# A helical minibinder against the LECRK4 lectin domain

Target, the bulb-type lectin domain of the receptor-like kinase LECRK4 from indica rice: QNISLGTSLTTQGPNNAWLSPSGDFAFGFRPIDGNSSFYLLAIWFNKISDKTATWYAKTSEQEPQPIQVPSGSILQFTSTGVLSLRDPTNREVWNPGATGAPYASMLDTGNFVIAAAGGSTISWETF

Starting binder, 94 residues: QKLAEKLKELEKFLEKVVDDFMKFLEEEGGYSKEELKKIKELLEKAAKEVVERAKNVKTKEEAKEVLAEVKKEFGLSEWTKRIFYASVMFVLFQ

Here is the predicted structure of the unmutated complex.
Amino acid sequence: QNISLGTSLTTQGPNNAWLSPSGDFAFGFRPIDGNSSFYLLAIWFNKISDKTATWYAKTSEQEPQPIQVPSGSILQFTSTGVLSLRDPTNREVWNPGATGAPYASMLDTGNFVIAAAGGSTISWETF
Amino acid sequence: QKLAEKLKELEKFLEKVVDDFMKFLEEEGGYSKEELKKIKELLEKAAKEVVERAKNVKTKEEAKEVLAEVKKEFGLSEWTKRIFYASVMFVLFQ
């Protein structure tokens, strides 16, 4: 299922991840083992209780580090086609750089994609 | 040298993935201990084959082909192939 403009994920509650069509993969807030007040923005094996991750957002430094965000963080797919991760103080902590996307998708391949303007190509992907 | 390190990481990651599969099957139920042992051996062999063929993978397309071949040769489910493919992409291409 395509992810529509204006939708969001939160660390708490029922909307904490977007699932691939089969349910095999989830993209969203994964609690950090041993510290449930902090989360990765990750892709994980959704049918496996350990939620083994196969991607997570990293800082843009030369030696990238996993981005860790506290409870109350929000991932927004905005009305202007931007994907933006914000902490509880509303600071943007991660943005893949795509703009003007008509939709995004969590695919059954384990790839999360942001469609390019026009909708026929990929502007950004986790793969 | 860097490829060798990534292949070792892939091997370790796929060992975890096989353990994940076995935990899932045990929780689901309906498998005898003998069946679980045979499934685990099959998955371990398939994972080793993925690591071996990954030595020659240079593009995302080649990785996709390897996983399609291994799925067919070992009779893997689509779910297993998807998980192994995502694992290769995570370790080798990220």

The target site combined aromatic residues (F25, F45, W55, Y56, F127) with charged loop residues (D24, K47, D50, D108). The binder met it mainly through helices 1 and 4. All structures were predicted, and every binding outcome was computed from them rather than measured.

## The strand at target T54–Y56

Carrying F13L/K16D/A86Q/F90Y, the binder was greatly impaired in predicted binding relative to the start. Originally, F13, A86 and F90 all touched target T54, and K16 formed a salt bridge with target D50. The variant could not be placed reliably, so charge repulsion from D16 and a cost of burying Q86 remained conjectures.

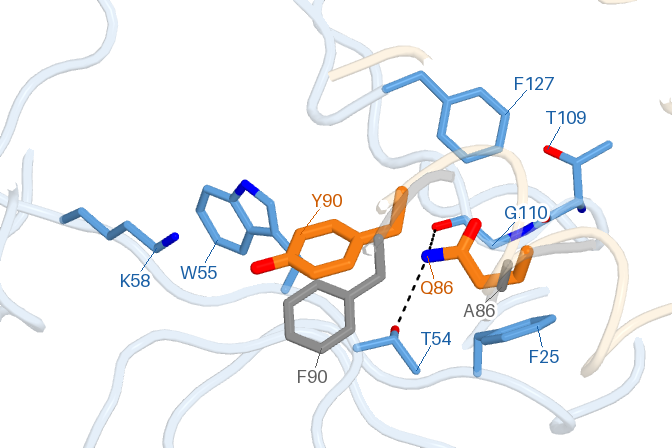
A86Q/F90Y near target F25, T54 and W55, with old side chains gray, new ones orange and target residues blue. Each close-up shows one of several predicted models, with close polar atoms joined by dashes; some don't hold up in repeat predictions, and the text doesn't count them.

## The loops at target D24, D50 and D108

Introducing M22I/R82N/I83L gave a large improvement in predicted binding, and this variant became the running best. R82 had formed salt bridges with target D24 and D108; the shorter N82 hydrogen-bonded to the backbone of target D108 and lay against T109. L83 kept target F45 but left F25, while position 22 made no lasting contact. Salt bridges were thus lost in a better design, perhaps because asparagine fitted this loop more comfortably.

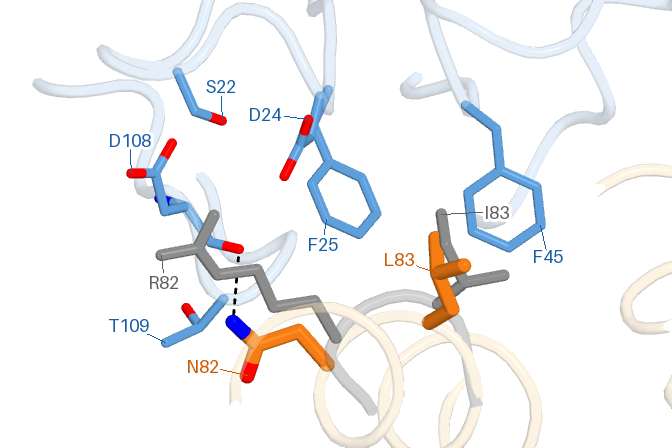
R82N/I83L beside target D24, F45, D108 and T109.

F13S/D20Y/F90W rendered the binder less potent than the running best in the prediction. Y20 gained hydrogen bonds to the backbone of target F45–K47, and W90 reached target K58. However, S13 lost phenylalanine's contact with target T52, and the salt bridge to target D50 passed from binder K16 to K23. The new contacts apparently did not compensate.

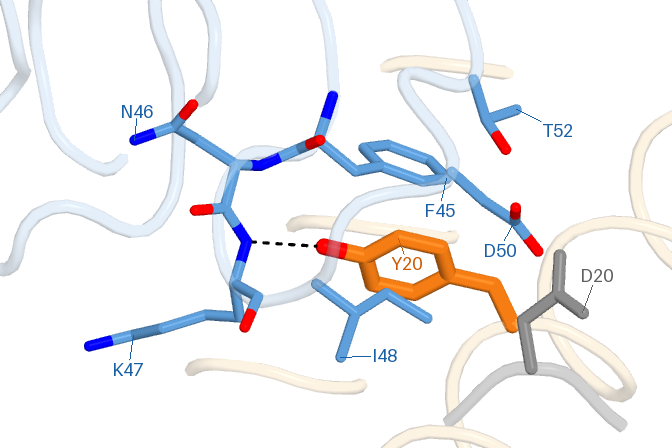
D20Y beside target F45, N46, K47 and I48.

As for W79R/Y85Q/M89F, it was predicted to bind slightly more tightly and became the running best. R79 replaced tryptophan's hydrogen bond to target D24 with a salt bridge, though near the like charge of target K47. F89 kept contact with target F127, which Q85 only grazed. Binder Q94 also gained hydrogen bonds to target W55, Y56 and K58, so the benefit may have been partly indirect.

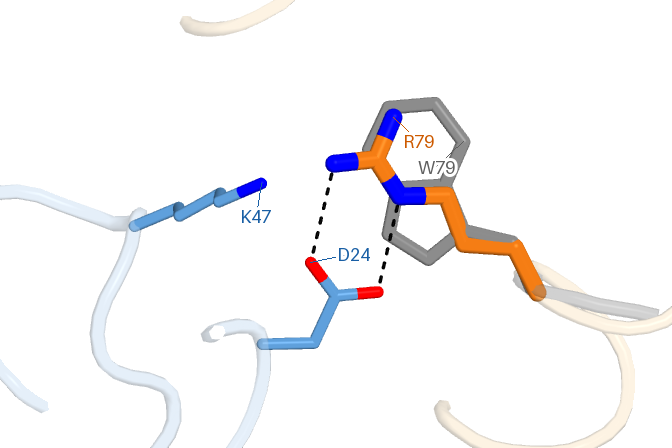
W79R with target D24 and K47.

## The aromatic surface and its polar neighbors

With N82W/L83I/F90M, the binder was essentially unchanged in predicted binding, and the running best stayed. W82 lay against target D108 and T109 without asparagine's hydrogen bond, I83 still met target F45, and M90 kept target T54 and Y56 but lost W55. These surfaces seemed to accept several nonpolar shapes.

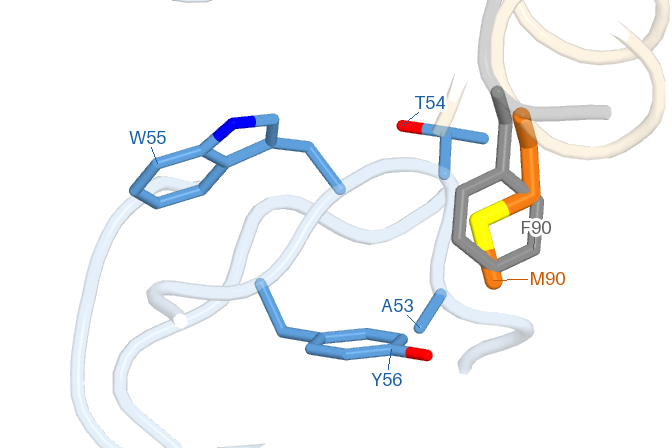
F90M against target T54, W55 and Y56.

Making the edits D20E/I22M/Q85R brought a decline in modelled binding. E20 gained a hydrogen bond to target T52 but remained an acid beside target D50. R85 only brushed target T109 and F127, and M22 stayed off the interface. Elsewhere, binder K16 lost its salt bridge and Q94 lost hydrogen bonds, which may explain the decline.

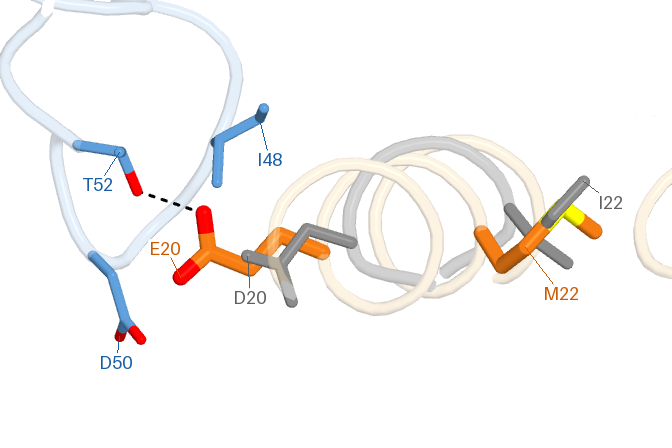
D20E/I22M with target I48, D50 and T52.

F13M/F24L/E61K/A68E was predicted to make the binder slightly more potent, and all four edits were carried forward. F13 had rested on target T52, whereas the flexible M13 lightly touched target F45 and T52–T54. L24 preserved contact with target K47, and positions 61 and 68 on helix 3 had no persistent target partners. The contacts offered no clear explanation.

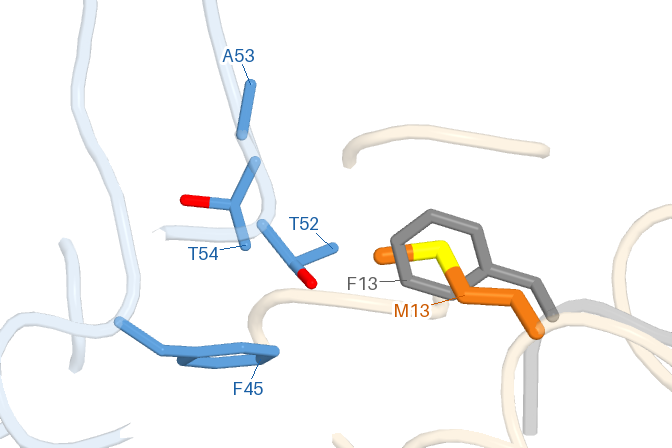
F13M near target F45, T52, A53 and T54.

In the case of L83F/A86R/Q94N, predicted binding was about that of the running best, which was retained. F83 added contact with target D24. R86 reached beyond alanine's partners, target F25 and T54, and hydrogen-bonded to target T126 and the backbone of T54 and G110. The shorter N94 lost the bond to the backbone of target Y56, so gains and losses may have cancelled.

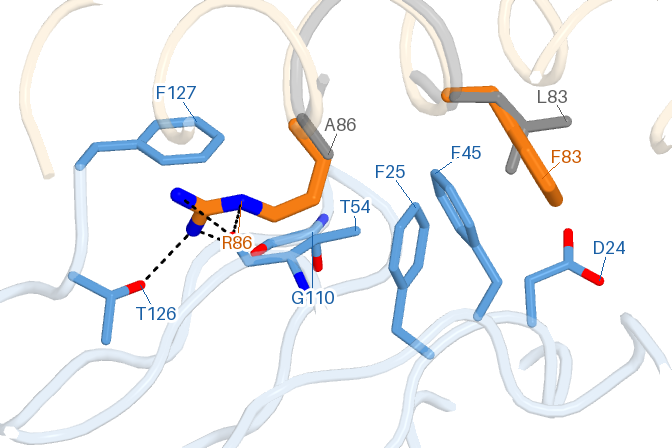
A86R/L83F among target D24, F25, F45, T54, G110 and T126.

## Contacts at target F127 and D24

Carrying K60M/R79K/Q94M, the binder was severely impaired in computed binding. K79 preserved the salt bridge with target D24. Both methionines still touched the target, but the hydrogen bond from position 60 to the backbone of target F127 disappeared, as did those from position 94 to target W55 and Y56. Methionine's side chain cannot donate such bonds, a plausible cause of the drop.

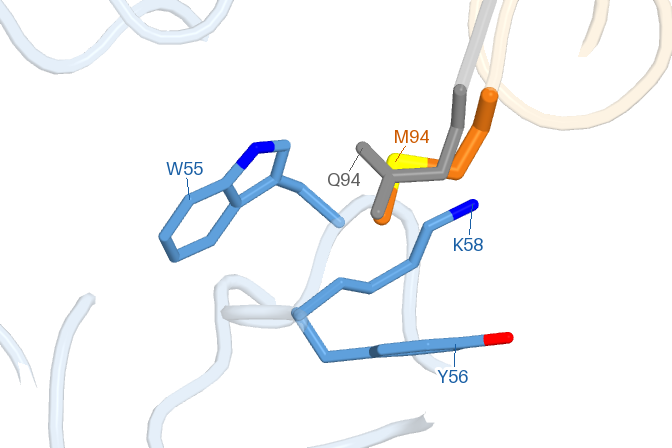
Q94M beside target W55, Y56 and K58.

Introducing M13F/L24F/R79Q produced a decline in predicted binding. The restored phenylalanines met target T52 and K47, as they had earlier. Neutral Q79 hydrogen-bonded to target D24 in place of the salt bridge. This suggested a preference for positive charge there, although the two reversions could have contributed.

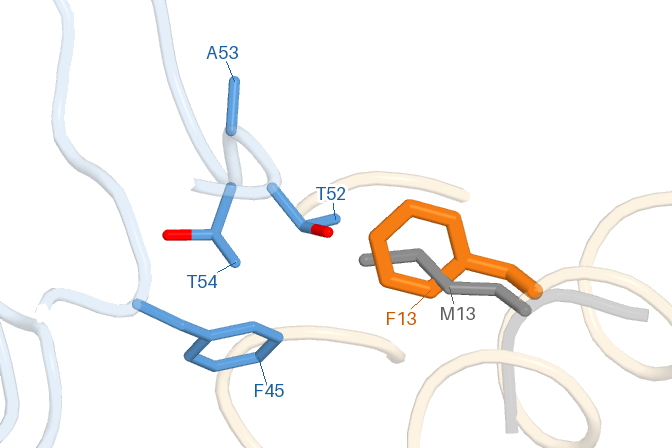
M13F with target F45, T52 and T54.

## The target D108–T109 loop and the surrounding surface

I22M/N82R/Q85E left the binder far less potent than the running best, by prediction. R82 still touched target D108 and T109 but lost the backbone hydrogen bond, without recovering its original salt bridges. Q85 had by now settled against target F127, whereas E85 scarcely reached it. An acid may be poorly suited to that aromatic neighbor.

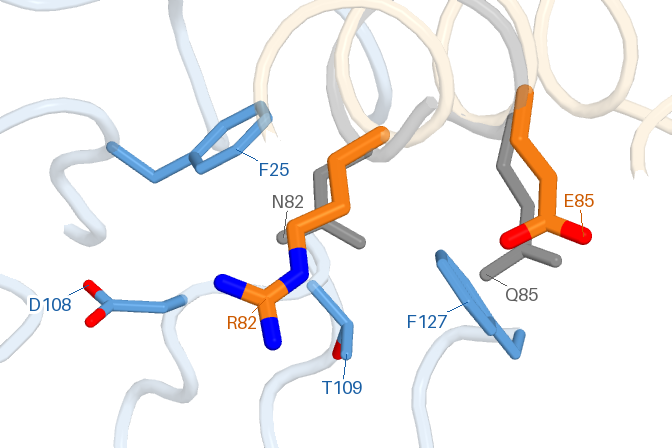
N82R/Q85E near target D108, T109 and F127.

As for L10S/M13F/K60E/T80E, it was modelled as binding slightly more loosely. F13 returned to target T52, and positions 10 and 80 had no stable target contact before or after. E60 lost lysine's hydrogen bond and most of its contact with target F127. The mild penalty hinted that losing this bond was not the whole explanation for K60M/R79K/Q94M.

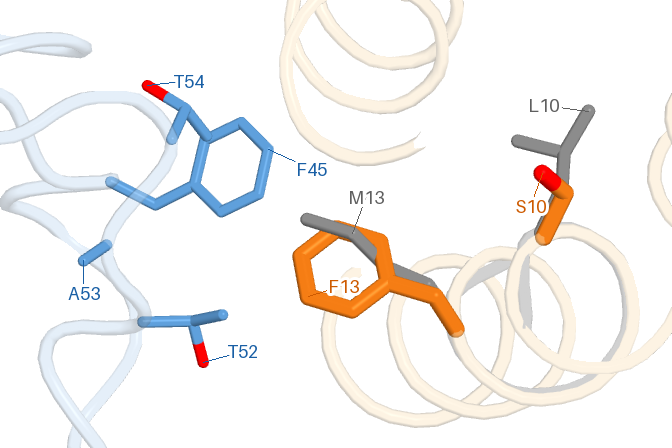
M13F/L10S with target F45, T52 and T54.

Bearing L3F/N82R/A86T, the binder was impaired in expected binding. Position 3 stayed out of the interface, and R82 again gave up the bond to the backbone of target D108. T86 added contacts with target G110 and F127, while binder V17 and Q85 lost their hold on target F45 and F127, respectively. The branched threonine may have disturbed neighboring packing.

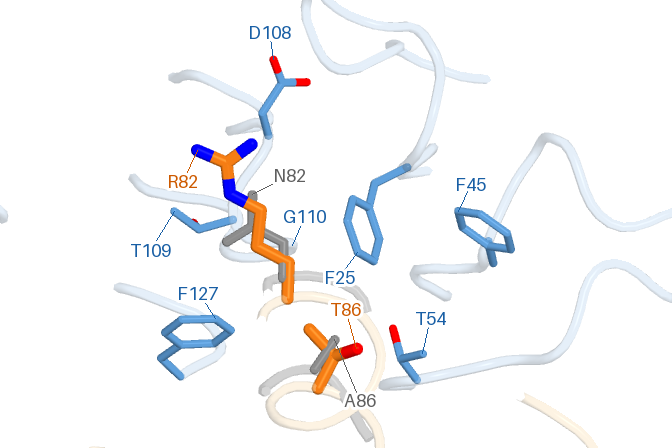
A86T/N82R among target F25, T54, D108, T109 and F127.

Introducing L24Y/N82Y/L83K gave no appreciable shift in predicted binding, and the edits were not kept. Y24 lost contact with target K47, and Y82 kept target T109 but left D108. K83 formed a salt bridge with target D24 while lying against target F25 and F45. Lysine's hydrocarbon stem and charged tip may have offset those losses.

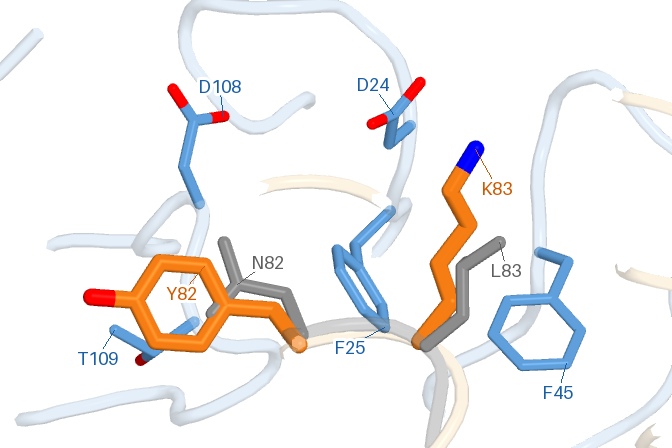
N82Y/L83K with target D24, F25, F45, D108 and T109.

## The interface as a whole

The best design overall came from the F13M/F24L/E61K/A68E variant: QKLAEKLKELEKMLEKVVDDFIKLLEEEGGYSKEELKKIKELLEKAAKEVVERAKNVKTKKEAKEVLEEVKKEFGLSERTKNLFQASVFFVLFQ

It also carried M22I/R82N/I83L and W79R/Y85Q/M89F. It was predicted to bind far better than the start, with a confidently modelled interface.

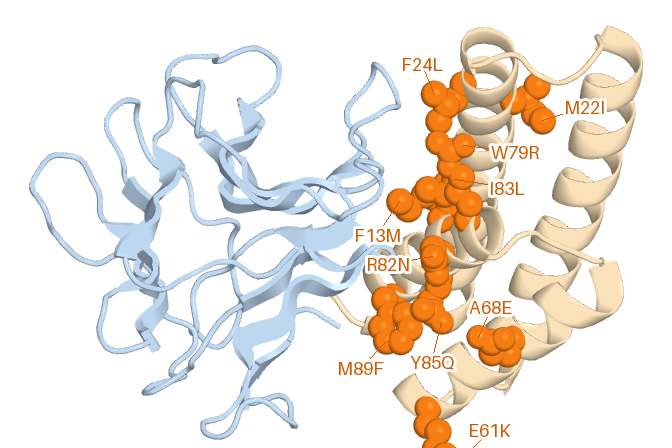
The final complex, with the target pale blue, the binder pale orange and side chains that differ from the start as orange spheres.

Because edits always came in groups, preferences at single positions remained inferences. The predictions favored a nonpolar center: binder V17 and L83 on target F45, A86 on target F25 and T54, F89 on target F127, and F90 along target T54–Y56. Position 83 tolerated several side chains with substantial hydrocarbon surface.

Around that center, they favored positive charges facing acids, with K16 at target D50 and R79 at target D24. They also favored hydrogen-bond donors: K60 and N82 for the backbone of target F127 and D108, and Q94 for target W55 and Y56. Aromatic residues at 82 appeared in variants with unchanged predicted binding, so neither small size nor that hydrogen bond seemed essential there.

The predictions argued against arginine at 82, acids at 16 or 85, loss of the charge at 79, and methionines replacing the donors at 60 and 94. Extra contacts alone did not reliably improve a design, especially when established ones were lost.